# Reworking a helical minibinder against ImmR

The target was the HTH-type transcriptional regulator ImmR from Bacteroidota, and the starting design was a 94-residue minibinder.

Target sequence: METQALKELGRIIREKREEKGLTQIEVADKAELDRNYIGMVERGERNPSYLSLIKIAKGLNITVDQLIKP

Starting design: DDDDDDDDVMSEEEEIEILKELLEALERVAERAKDRDKDKEELNLMELFLFLFRNDVNALPKIIPEDDEEKRELLRRIEEALEKLEEELKKLKS

The two are predicted to dock like this:
Amino acid sequence: METQALKELGRIIREKREEKGLTQIEVADKAELDRNYIGMVERGERNPSYLSLIKIAKGLNITVDQLIKP
Amino acid sequence: DDDDDDDDVMSEEEEIEILKELLEALERVAERAKDRDKDKEELNLMELFLFLFRNDVNALPKIIPEDDEEKRELLRRIEEALEKLEEELKKLKS
């Protein structure tokens, strides 16, 4: 369990989303995920599955590995 | 109309694409792990990715038919890339 890493992942997801000018709802719709789930991931409150990360990255129009490199 | 796949929210092509994206992401992360200029945050994120990848990769053999040669080849390559990432991260921590 790496709470700091989860928070950093969530922060990066939020930053990428804001760079694209997207709301959590818009990303959730594109990713076909629940909006509450997006919020929890951004706050570091959820261990996302890799499938969920792929979906989030597609919703942000980035590759999933870009979430590792701030 | 002609094709009605009620159980298939995800097509065969989508499944292949997800596996290819997983493989490509693992390969890029493993290549990045070779670099010596990473800060602590990036290393922690790579460790998190390794953990998440291992959890998901453990589930894949259970749902991919053994006679699906294309998906099985991608799975093999994914497992190899995951092992390479593990090896590179161990080198950085030692």
């Amino acid at each position: 369990m790496e709470t700091q890493a989860l928070k950093e992942l969530g922060r990066i997801i939020r930053e990428k989303r804001e760079e694209k000018g997207l709301t959590q709802i818009e990303v959730a719709d594109k990713a076909e995920l629940d909006r509450n789930y997006i919020g929890m991931v951004e706050r570091g409150e959820r261990n996302p599955s890799y499938l969920s990360l792929i979906k989030i990255a597609k919703g942000l129009n980035i590759t999933v590995d870009q979430l590792i490199k701030p | 109309d002609d094709d009605d796949d009620d159980d298939d929210v995800m097509s065969e092509e989508e499944e292949i694409e997800i596996l290819k994206e997983l493989l490509e992401a693992l390969e890029r992360v493993a290549e990045r792990a070779k670099d010596r200029d990473k800060d602590k945050e990036e290393l922690n994120l790579m460790e998190l990715f390794l953990f998440l990848f291992r959890n998901d990769v453990n589930a894949l053999p259970k749902i991919i038919p053994e006679d699906d040669e294309e998906k099985r080849e991608l799975l093999r390559r994914i497992e190899e890339a995951l092992e390479k990432l593990e090896e590179e991260l161990k080198k950085l921590k030692s």

All structures and binding outcomes here came from computer prediction, with nothing measured in the lab.

The binder met the target with two helices. On helix 1, Ile18 rested against target Leu51 and Ile54, Leu22 against target Tyr50, and Arg28 against target Asp65. On helix 2, Leu45, Leu48 and Phe49 covered a largely hydrophobic surface that included target Leu6, Leu9, Val64 and Ile68. Leu52, Phe53 and Asp56 lined the stretch from target Pro48 to Tyr50, while Glu41 formed a salt bridge with target Arg11.

Each trial was built on, and compared with, the best design so far, called the working design.

## Trial 1: Ala25 to Ser and Phe49 to Trp

This variant was predicted to bind better and became the working design. On helix 1, Ala25 had only grazed target Val64 and Asp65, whereas the serine hydroxyl hydrogen-bonded to target Tyr50. On helix 2, Trp49 kept the phenylalanine's contact with target Ile68 and traded target Val64 for Tyr50 and Pro70. Engaging the tyrosine plausibly helped, but the pose also shifted, and neither change can be credited alone.

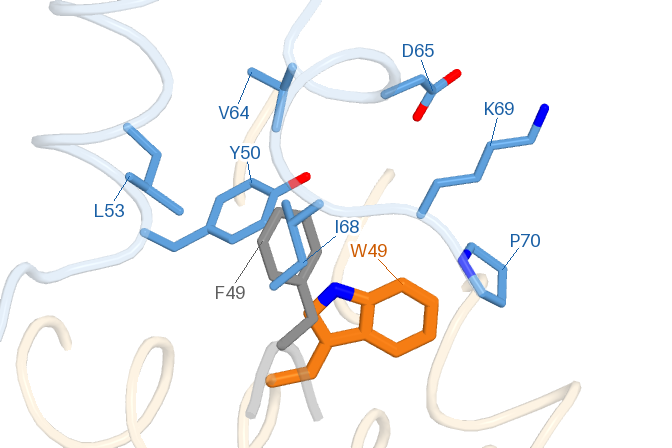
Phe49 to Trp near target Tyr50, Val64, Ile68 and Pro70, with the old side chain gray, the new one orange and target residues blue. These views use one predicted model apiece and draw its polar contacts as dashes; the description keeps to bonds found in a majority of the models.

## Trial 2: Asp6 to Glu, Asp8 to Glu and Leu22 to Ile

The result was expected to be a much weaker binder and was dropped. Leu22 had lain against target Tyr50 and Leu51, while both aspartates sat in the N-terminal loop without a lasting partner. The variant could not be placed reliably on the target, so no new contacts explained why such conservative changes cost so much.

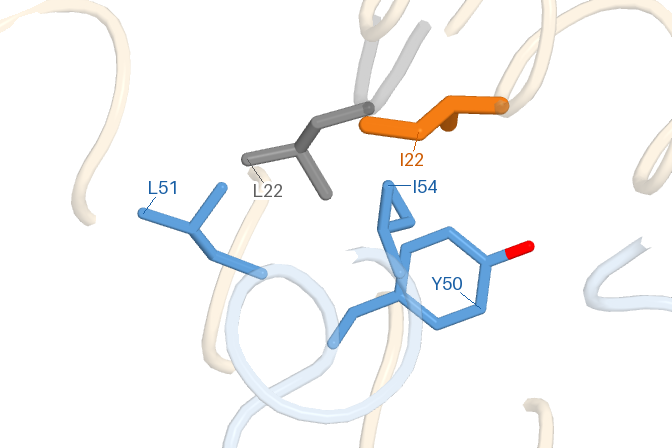
Leu22 to Ile beside target Tyr50, Leu51 and Ile54.

## Trial 3: Val9 to Leu, Met10 to Leu and Arg32 to Tyr

Predicted binding was far worse, and the working design stood. In the loop, Val9 had brushed target Glu32 and the Met10 backbone had hydrogen-bonded to it. Arg32, on helix 1, had just reached target Pro70. The variant's placement was too uncertain to show which change mattered.

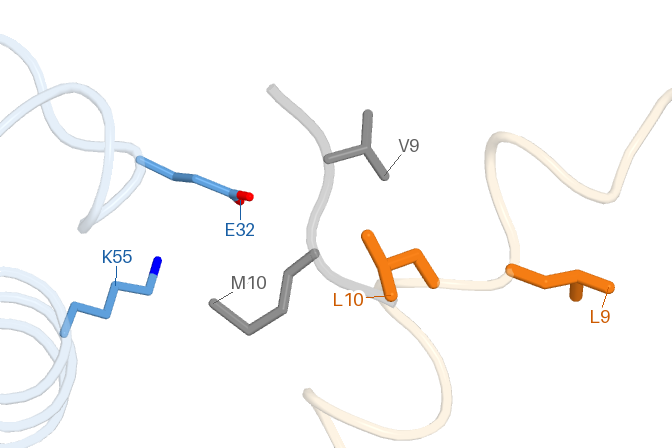
Val9 to Leu and Met10 to Leu, overlaid on the working design's pose, near target Glu32 and Lys55.

## Trial 4: Leu26 to Ala and Trp49 to Ile

With these changes the design was expected to be a stronger binder, and both were kept. Leu26, on helix 1, had lacked a steady partner, and alanine lightly touched target Tyr50. Ile49 held target Tyr50 and Ile68 but released Pro70. The smaller side chains may have let the helices settle differently: Ser25 gained target Ile54 and Arg28 gained target Thr63 and Asp65, although Ile18 and Leu22 lost contacts.

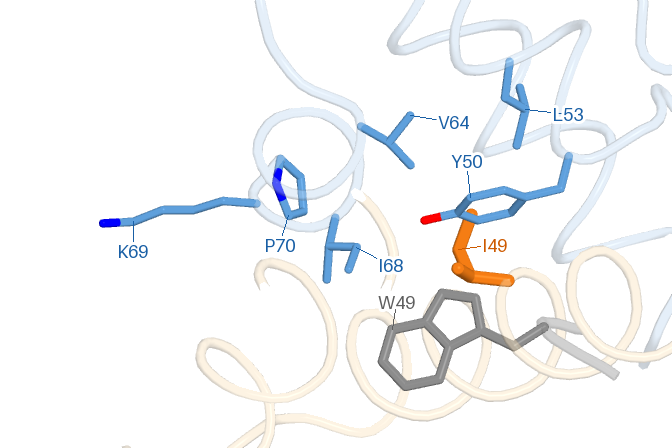
Trp49 to Ile among target Tyr50, Ile68 and Pro70.

## Trial 5: Glu41 to Asn, Leu45 to Glu and Leu48 to Val

This helix 2 variant was predicted to bind far worse and was discarded. No dependable pose emerged. Leu45 had contacted target Glu8, Leu9 and Ile68, and Leu48 had covered target Ala5, Leu6 and Leu9. Placing an acid in that greasy patch while shortening its neighbor probably outweighed any relief from removing Glu41's charge near target Glu8.

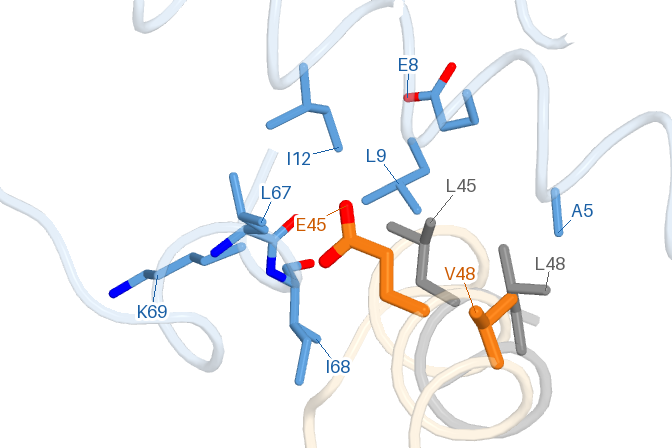
Leu45 to Glu and Leu48 to Val, overlaid on the working design's pose, near target Ala5, Glu8, Leu9 and Ile68.

## Trial 6: Asp6 to Glu and Glu21 to Ile

A much weaker binder was expected from this pair, so it was set aside. On helix 1, Glu21's salt bridge with target Lys58 gave way to a nonpolar contact with target Ile54. Position 6 had no steady partner before or after. The lost bridge was the visible difference, but Asp6 to Glu had also featured in trial 2, leaving the cause open.

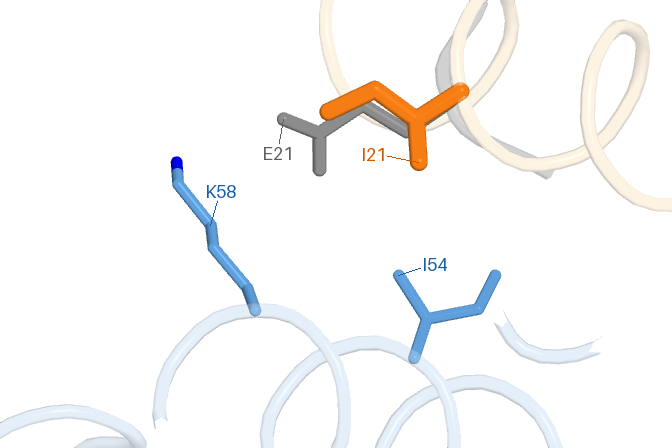
Glu21 to Ile near target Ile54 and Lys58.

## Trial 7: Glu41 to Lys and Asp56 to Val

The variant was predicted to bind worse and was not kept. Lys41 lay against target Glu8, removing a like-charge pairing. Further along helix 2, Asp56 had hydrogen-bonded to the backbone of target Tyr50 and Leu51. Valine touched both residues but has no side-chain acceptor for backbone NH groups, which probably explained the loss.

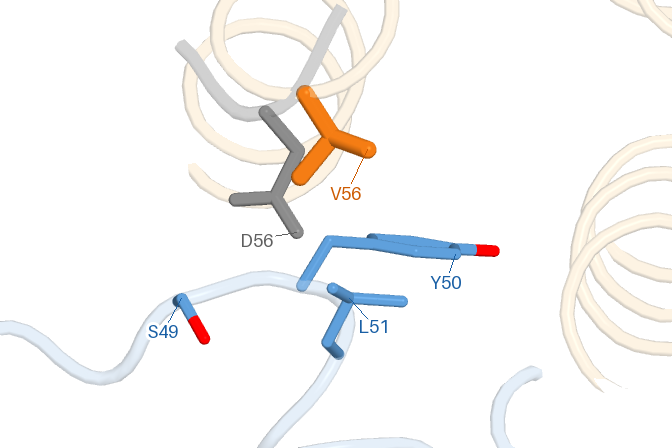
Asp56 to Val beside target Ser49, Tyr50 and Leu51.

## Trial 8: Ile18 to Thr and Phe53 to Gln

Predicted binding stayed about the same, and the working design was retained. Thr18 preserved the contact with target Leu51. Gln53 leaned on target Tyr50 as phenylalanine had and added a hydrogen bond to it, suggesting that this helix 2 position did not require a ring.

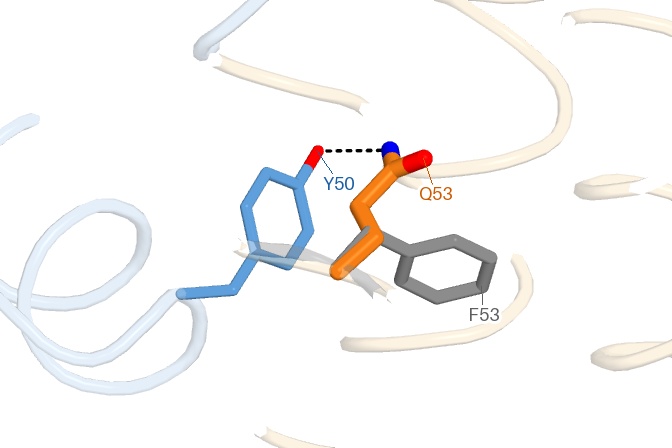
Phe53 to Gln beside target Tyr50.

## Trial 9: Glu21 to Gln and Leu45 to Gln

The two glutamines gave what was expected to be a far weaker binder, and neither was adopted. Gln21 lost the salt bridge to target Lys58 and only skimmed Ile54. Gln45 left target Glu8 and Leu9 for faint contacts with target Ile68, Lys69 and Pro70. The pose moved, and Arg28 lost target Thr63 and Asp65. As in trial 5, a polar residue seemed poorly suited to position 45.

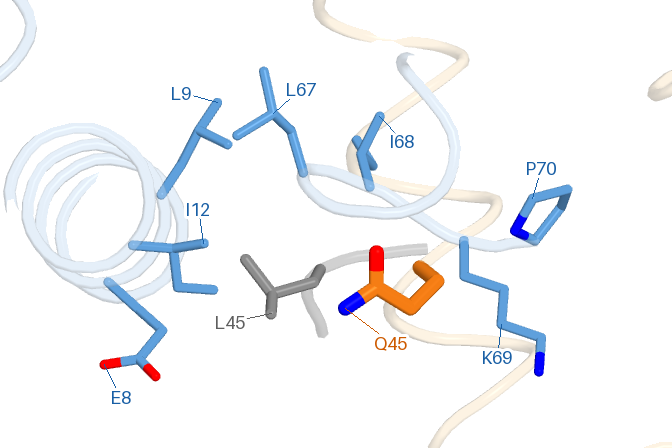
Leu45 to Gln near target Glu8, Leu9 and Ile68.

## Trial 10: Glu47 to Arg and Phe53 to Asn

This pair, too, was predicted to bind far worse and was dropped. Position 47, on helix 2, had no regular target contact with either charge. Asn53 still touched target Tyr50, without the hydrogen bond glutamine had made, and Ser25 lost target Ile54. Asparagine's short reach and low helix propensity may have contributed, but the contacts hardly explained so large a loss.

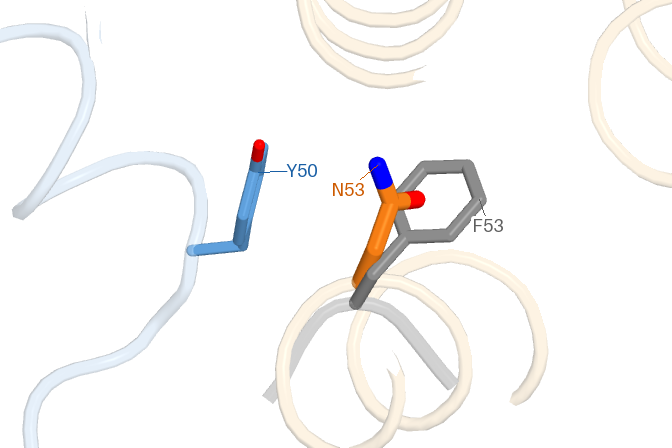
Phe53 to Asn beside target Tyr50.

## Trial 11: Lys38 to Leu, Glu42 to Gln and Phe53 to Ile

The combination was predicted to bind better and became the working design. In the loop before helix 2, Lys38 had lacked a partner, whereas leucine rested against target Lys69. Glu42 had only skirted the target's C-terminal residues, but Gln42 nestled against target Ile68 and Lys69 and hydrogen-bonded to the Ile68 backbone. Ile53 kept target Tyr50.

Arg32 also gained a hydrogen bond to the target Lys69 backbone, and Asp35 a salt bridge to its side chain. Removing a positive charge near that lysine and supplying an amide donor plausibly secured this end, though no change was tested alone.

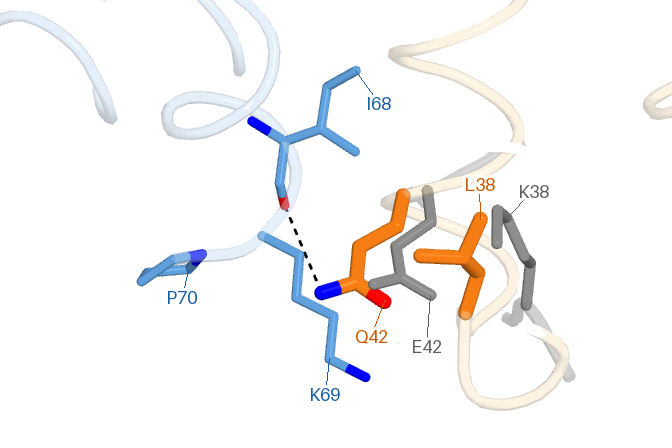
Glu42 to Gln and Lys38 to Leu around target Ile68, Lys69 and Pro70.

## Trial 12: Asp3 to Leu, Arg36 to Gly and Leu52 to Arg

This design was expected to be a weaker binder and was not carried forward. Position 3 remained without a partner. In the loop, Gly36 newly grazed target Lys69, while Asp35 lost its salt bridge there. On helix 2, Leu52 had fitted against target Pro48 and Tyr50. Arginine kept the tyrosine and reached target Asn47, but swapped nonpolar contact with the proline for a hydrogen bond to its backbone, possibly a poor exchange.

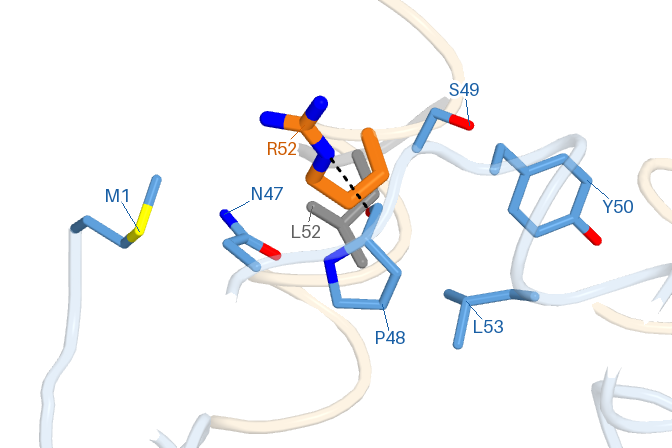
Leu52 to Arg near target Asn47, Pro48 and Tyr50.

## Trial 13: Asp3 to Leu and Leu52 to Arg

These changes were predicted to make binding far worse, and they were dropped. Leu3 again found no partner and Arg52 made the same contacts, while Leu38 lost target Lys69 and Leu48 lost target Leu9. Only Gly36 distinguished trial 12 from this variant, so it appeared to have softened the loss.

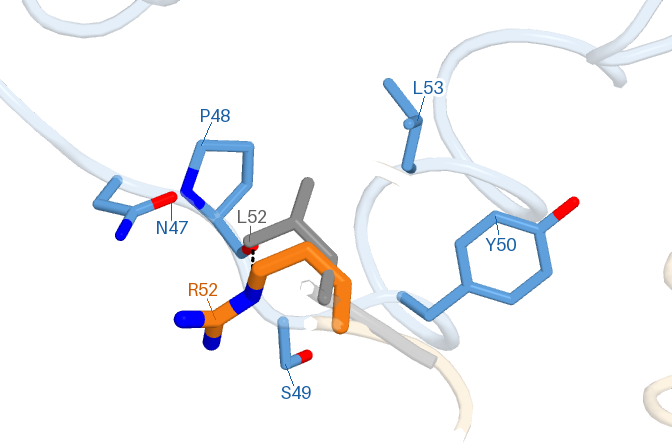
Leu52 to Arg beside target Asn47, Pro48, Ser49 and Tyr50.

## Trial 14: Glu41 to Lys and Leu45 to Val

The variant was expected to be about as strong a binder as the working design, which stayed. Lys41 removed the repulsion with target Glu8 but gave up the salt bridge to target Arg11, effects that may have cancelled. Val45 kept target Glu8 and lost Leu9. A smaller hydrophobic residue thus seemed acceptable here, and the tolerance of Lys41 pointed further toward Val56 as the problem in trial 7.

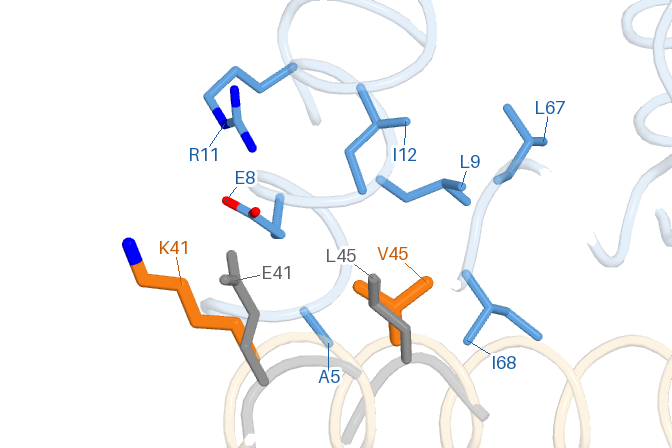
Leu45 to Val and Glu41 to Lys near target Glu8, Leu9 and Arg11.

## Trial 15: Asp6 to Glu and Leu52 to Arg

Binding was predicted to be far worse, so the pair was rejected. Arg52 again traded nonpolar contact with target Pro48 for a backbone hydrogen bond, and Leu38, Leu45 and Leu48 each lost a partner. Glu6 made no steady contact, so its repeated presence in large losses went unexplained.

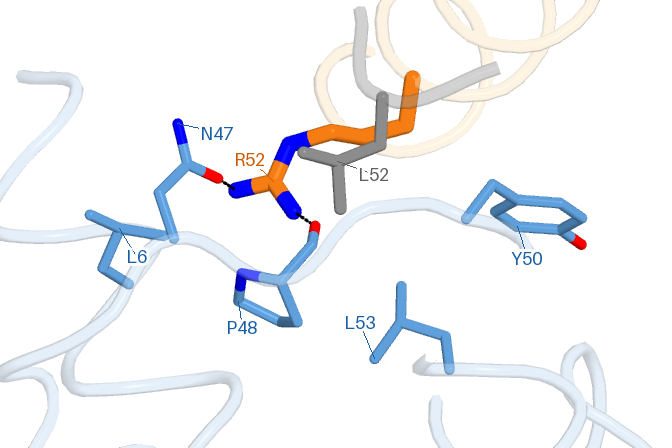
Leu52 to Arg near target Leu6, Pro48 and Tyr50.

## Trial 16: Asp7 to Leu, Leu22 to Ile and Leu52 to Arg

A weaker binder was expected here, and the working design remained. Unlike the aspartate, Leu7 reached from the N-terminal loop to target Leu51, and Ile22 preserved the contact with target Tyr50. Arg52 bonded to the target Pro48 backbone as before, and the added hydrophobic contact apparently could not compensate for replacing Leu52.

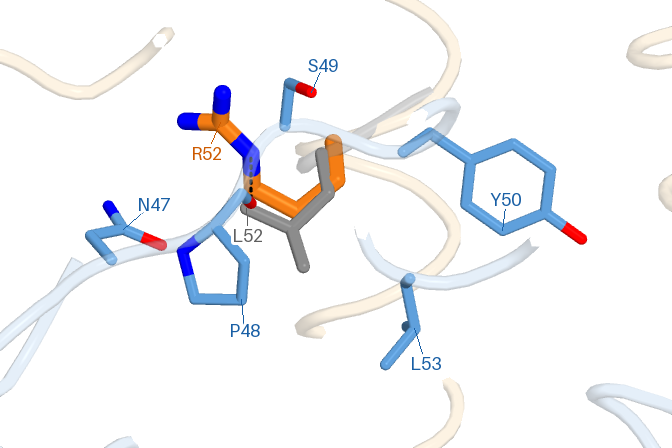
Leu52 to Arg among target Asn47, Pro48, Tyr50 and Leu53.

## Trial 17: Ile18 to Thr and Leu52 to Arg

This variant was predicted to bind worse and was discarded. Thr18 kept target Leu51, as in the neutral trial 8, which made Arg52 the likelier cause. Its contact with target Asn47 and bond to the target Pro48 backbone again seemed a poor substitute for leucine's nonpolar fit.

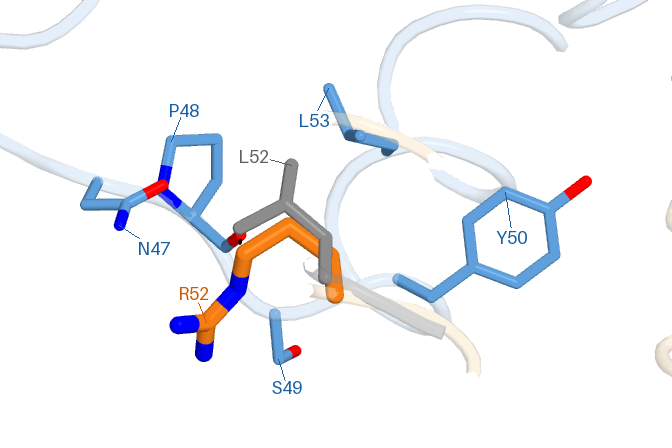
Leu52 to Arg next to target Asn47, Pro48 and Tyr50.

## Trial 18: Glu21 to Ile, Leu22 to Ile and Glu41 to Lys

Predicted binding was essentially unchanged, and the changes were not kept. Ile21 exchanged the target Lys58 salt bridge for contact with target Ile54, Ile22 stayed on target Tyr50, and Lys41 lost target Arg11 and only brushed Glu8. Both salt bridges looked dispensable in this setting, which cautions against blaming Ile21 alone for trial 6.

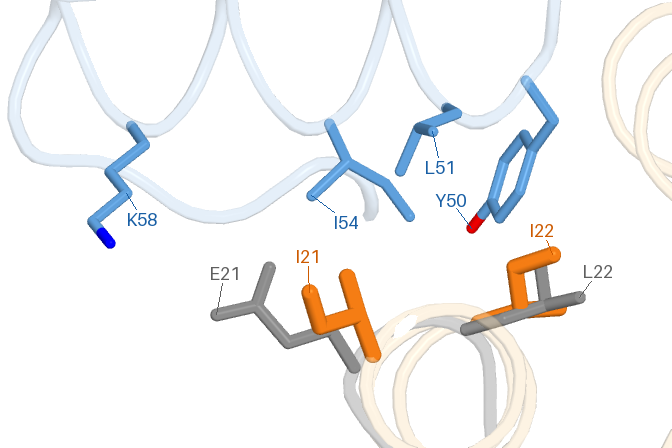
Leu22 to Ile and Glu21 to Ile near target Tyr50, Ile54 and Lys58.

## Trial 19: Met46 to Leu and Glu79 to Lys

The design was expected to bind about equally well, so the working design stood. On helix 2, leucine took over methionine's hydrophobic contact with target Ile68. The charge reversal on helix 3 involved no steady target contact.

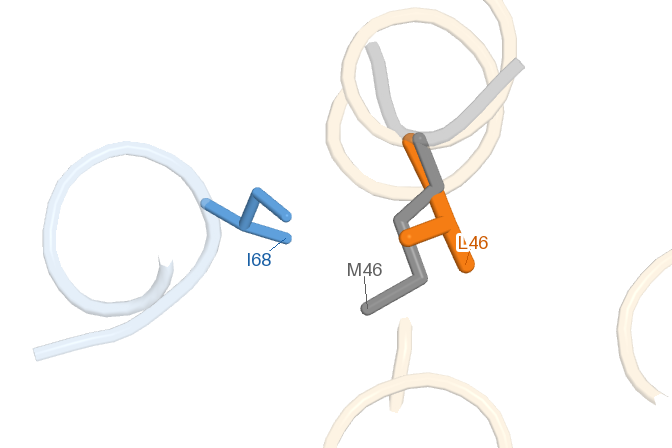
Met46 to Leu beside target Ile68.

## The resulting design

The best design came from trial 11 and was predicted to bind far better than the start, with a confidently modelled interface. It carried Ala25 to Ser, Leu26 to Ala, Lys38 to Leu, Glu42 to Gln, Phe49 to Ile and Phe53 to Ile.

Final sequence: DDDDDDDDVMSEEEEIEILKELLESAERVAERAKDRDLDKEQLNLMELILFLIRNDVNALPKIIPEDDEEKRELLRRIEEALEKLEEELKKLKS

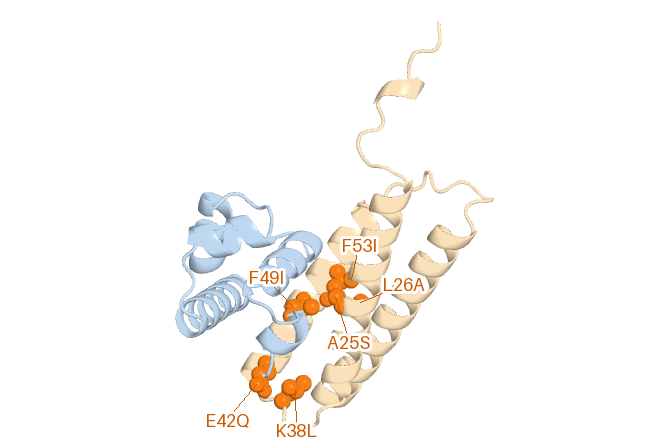
The final complex, with the target pale blue, the binder pale orange and the side chains that differ from the start as orange spheres.

## What the target wants from a binder

The predictions favored surrounding target Tyr50 with moderately sized side chains: serine at binder position 25 for a hydrogen bond, aliphatic residues at 22, 49 and 52, and isoleucine at 53, where glutamine had earlier been tolerated. Asp56 supplied an acceptor for the adjoining target backbone.

They also favored hydrophobic residues at 45 and 48 over the target's first helix, and at 46 against target Ile68. The target's C-terminal end suited Gln42 and Arg32 as backbone hydrogen-bond donors, with Leu38 and Asp35 engaging target Lys69. The salt bridges from Glu21 and Glu41 seemed more negotiable.

The predictions argued against arginine at 52, polar residues at 45, asparagine at 53, valine at 56 and, for unclear reasons, glutamate at 6. Because changes always came in groups, each of these preferences remains an inference.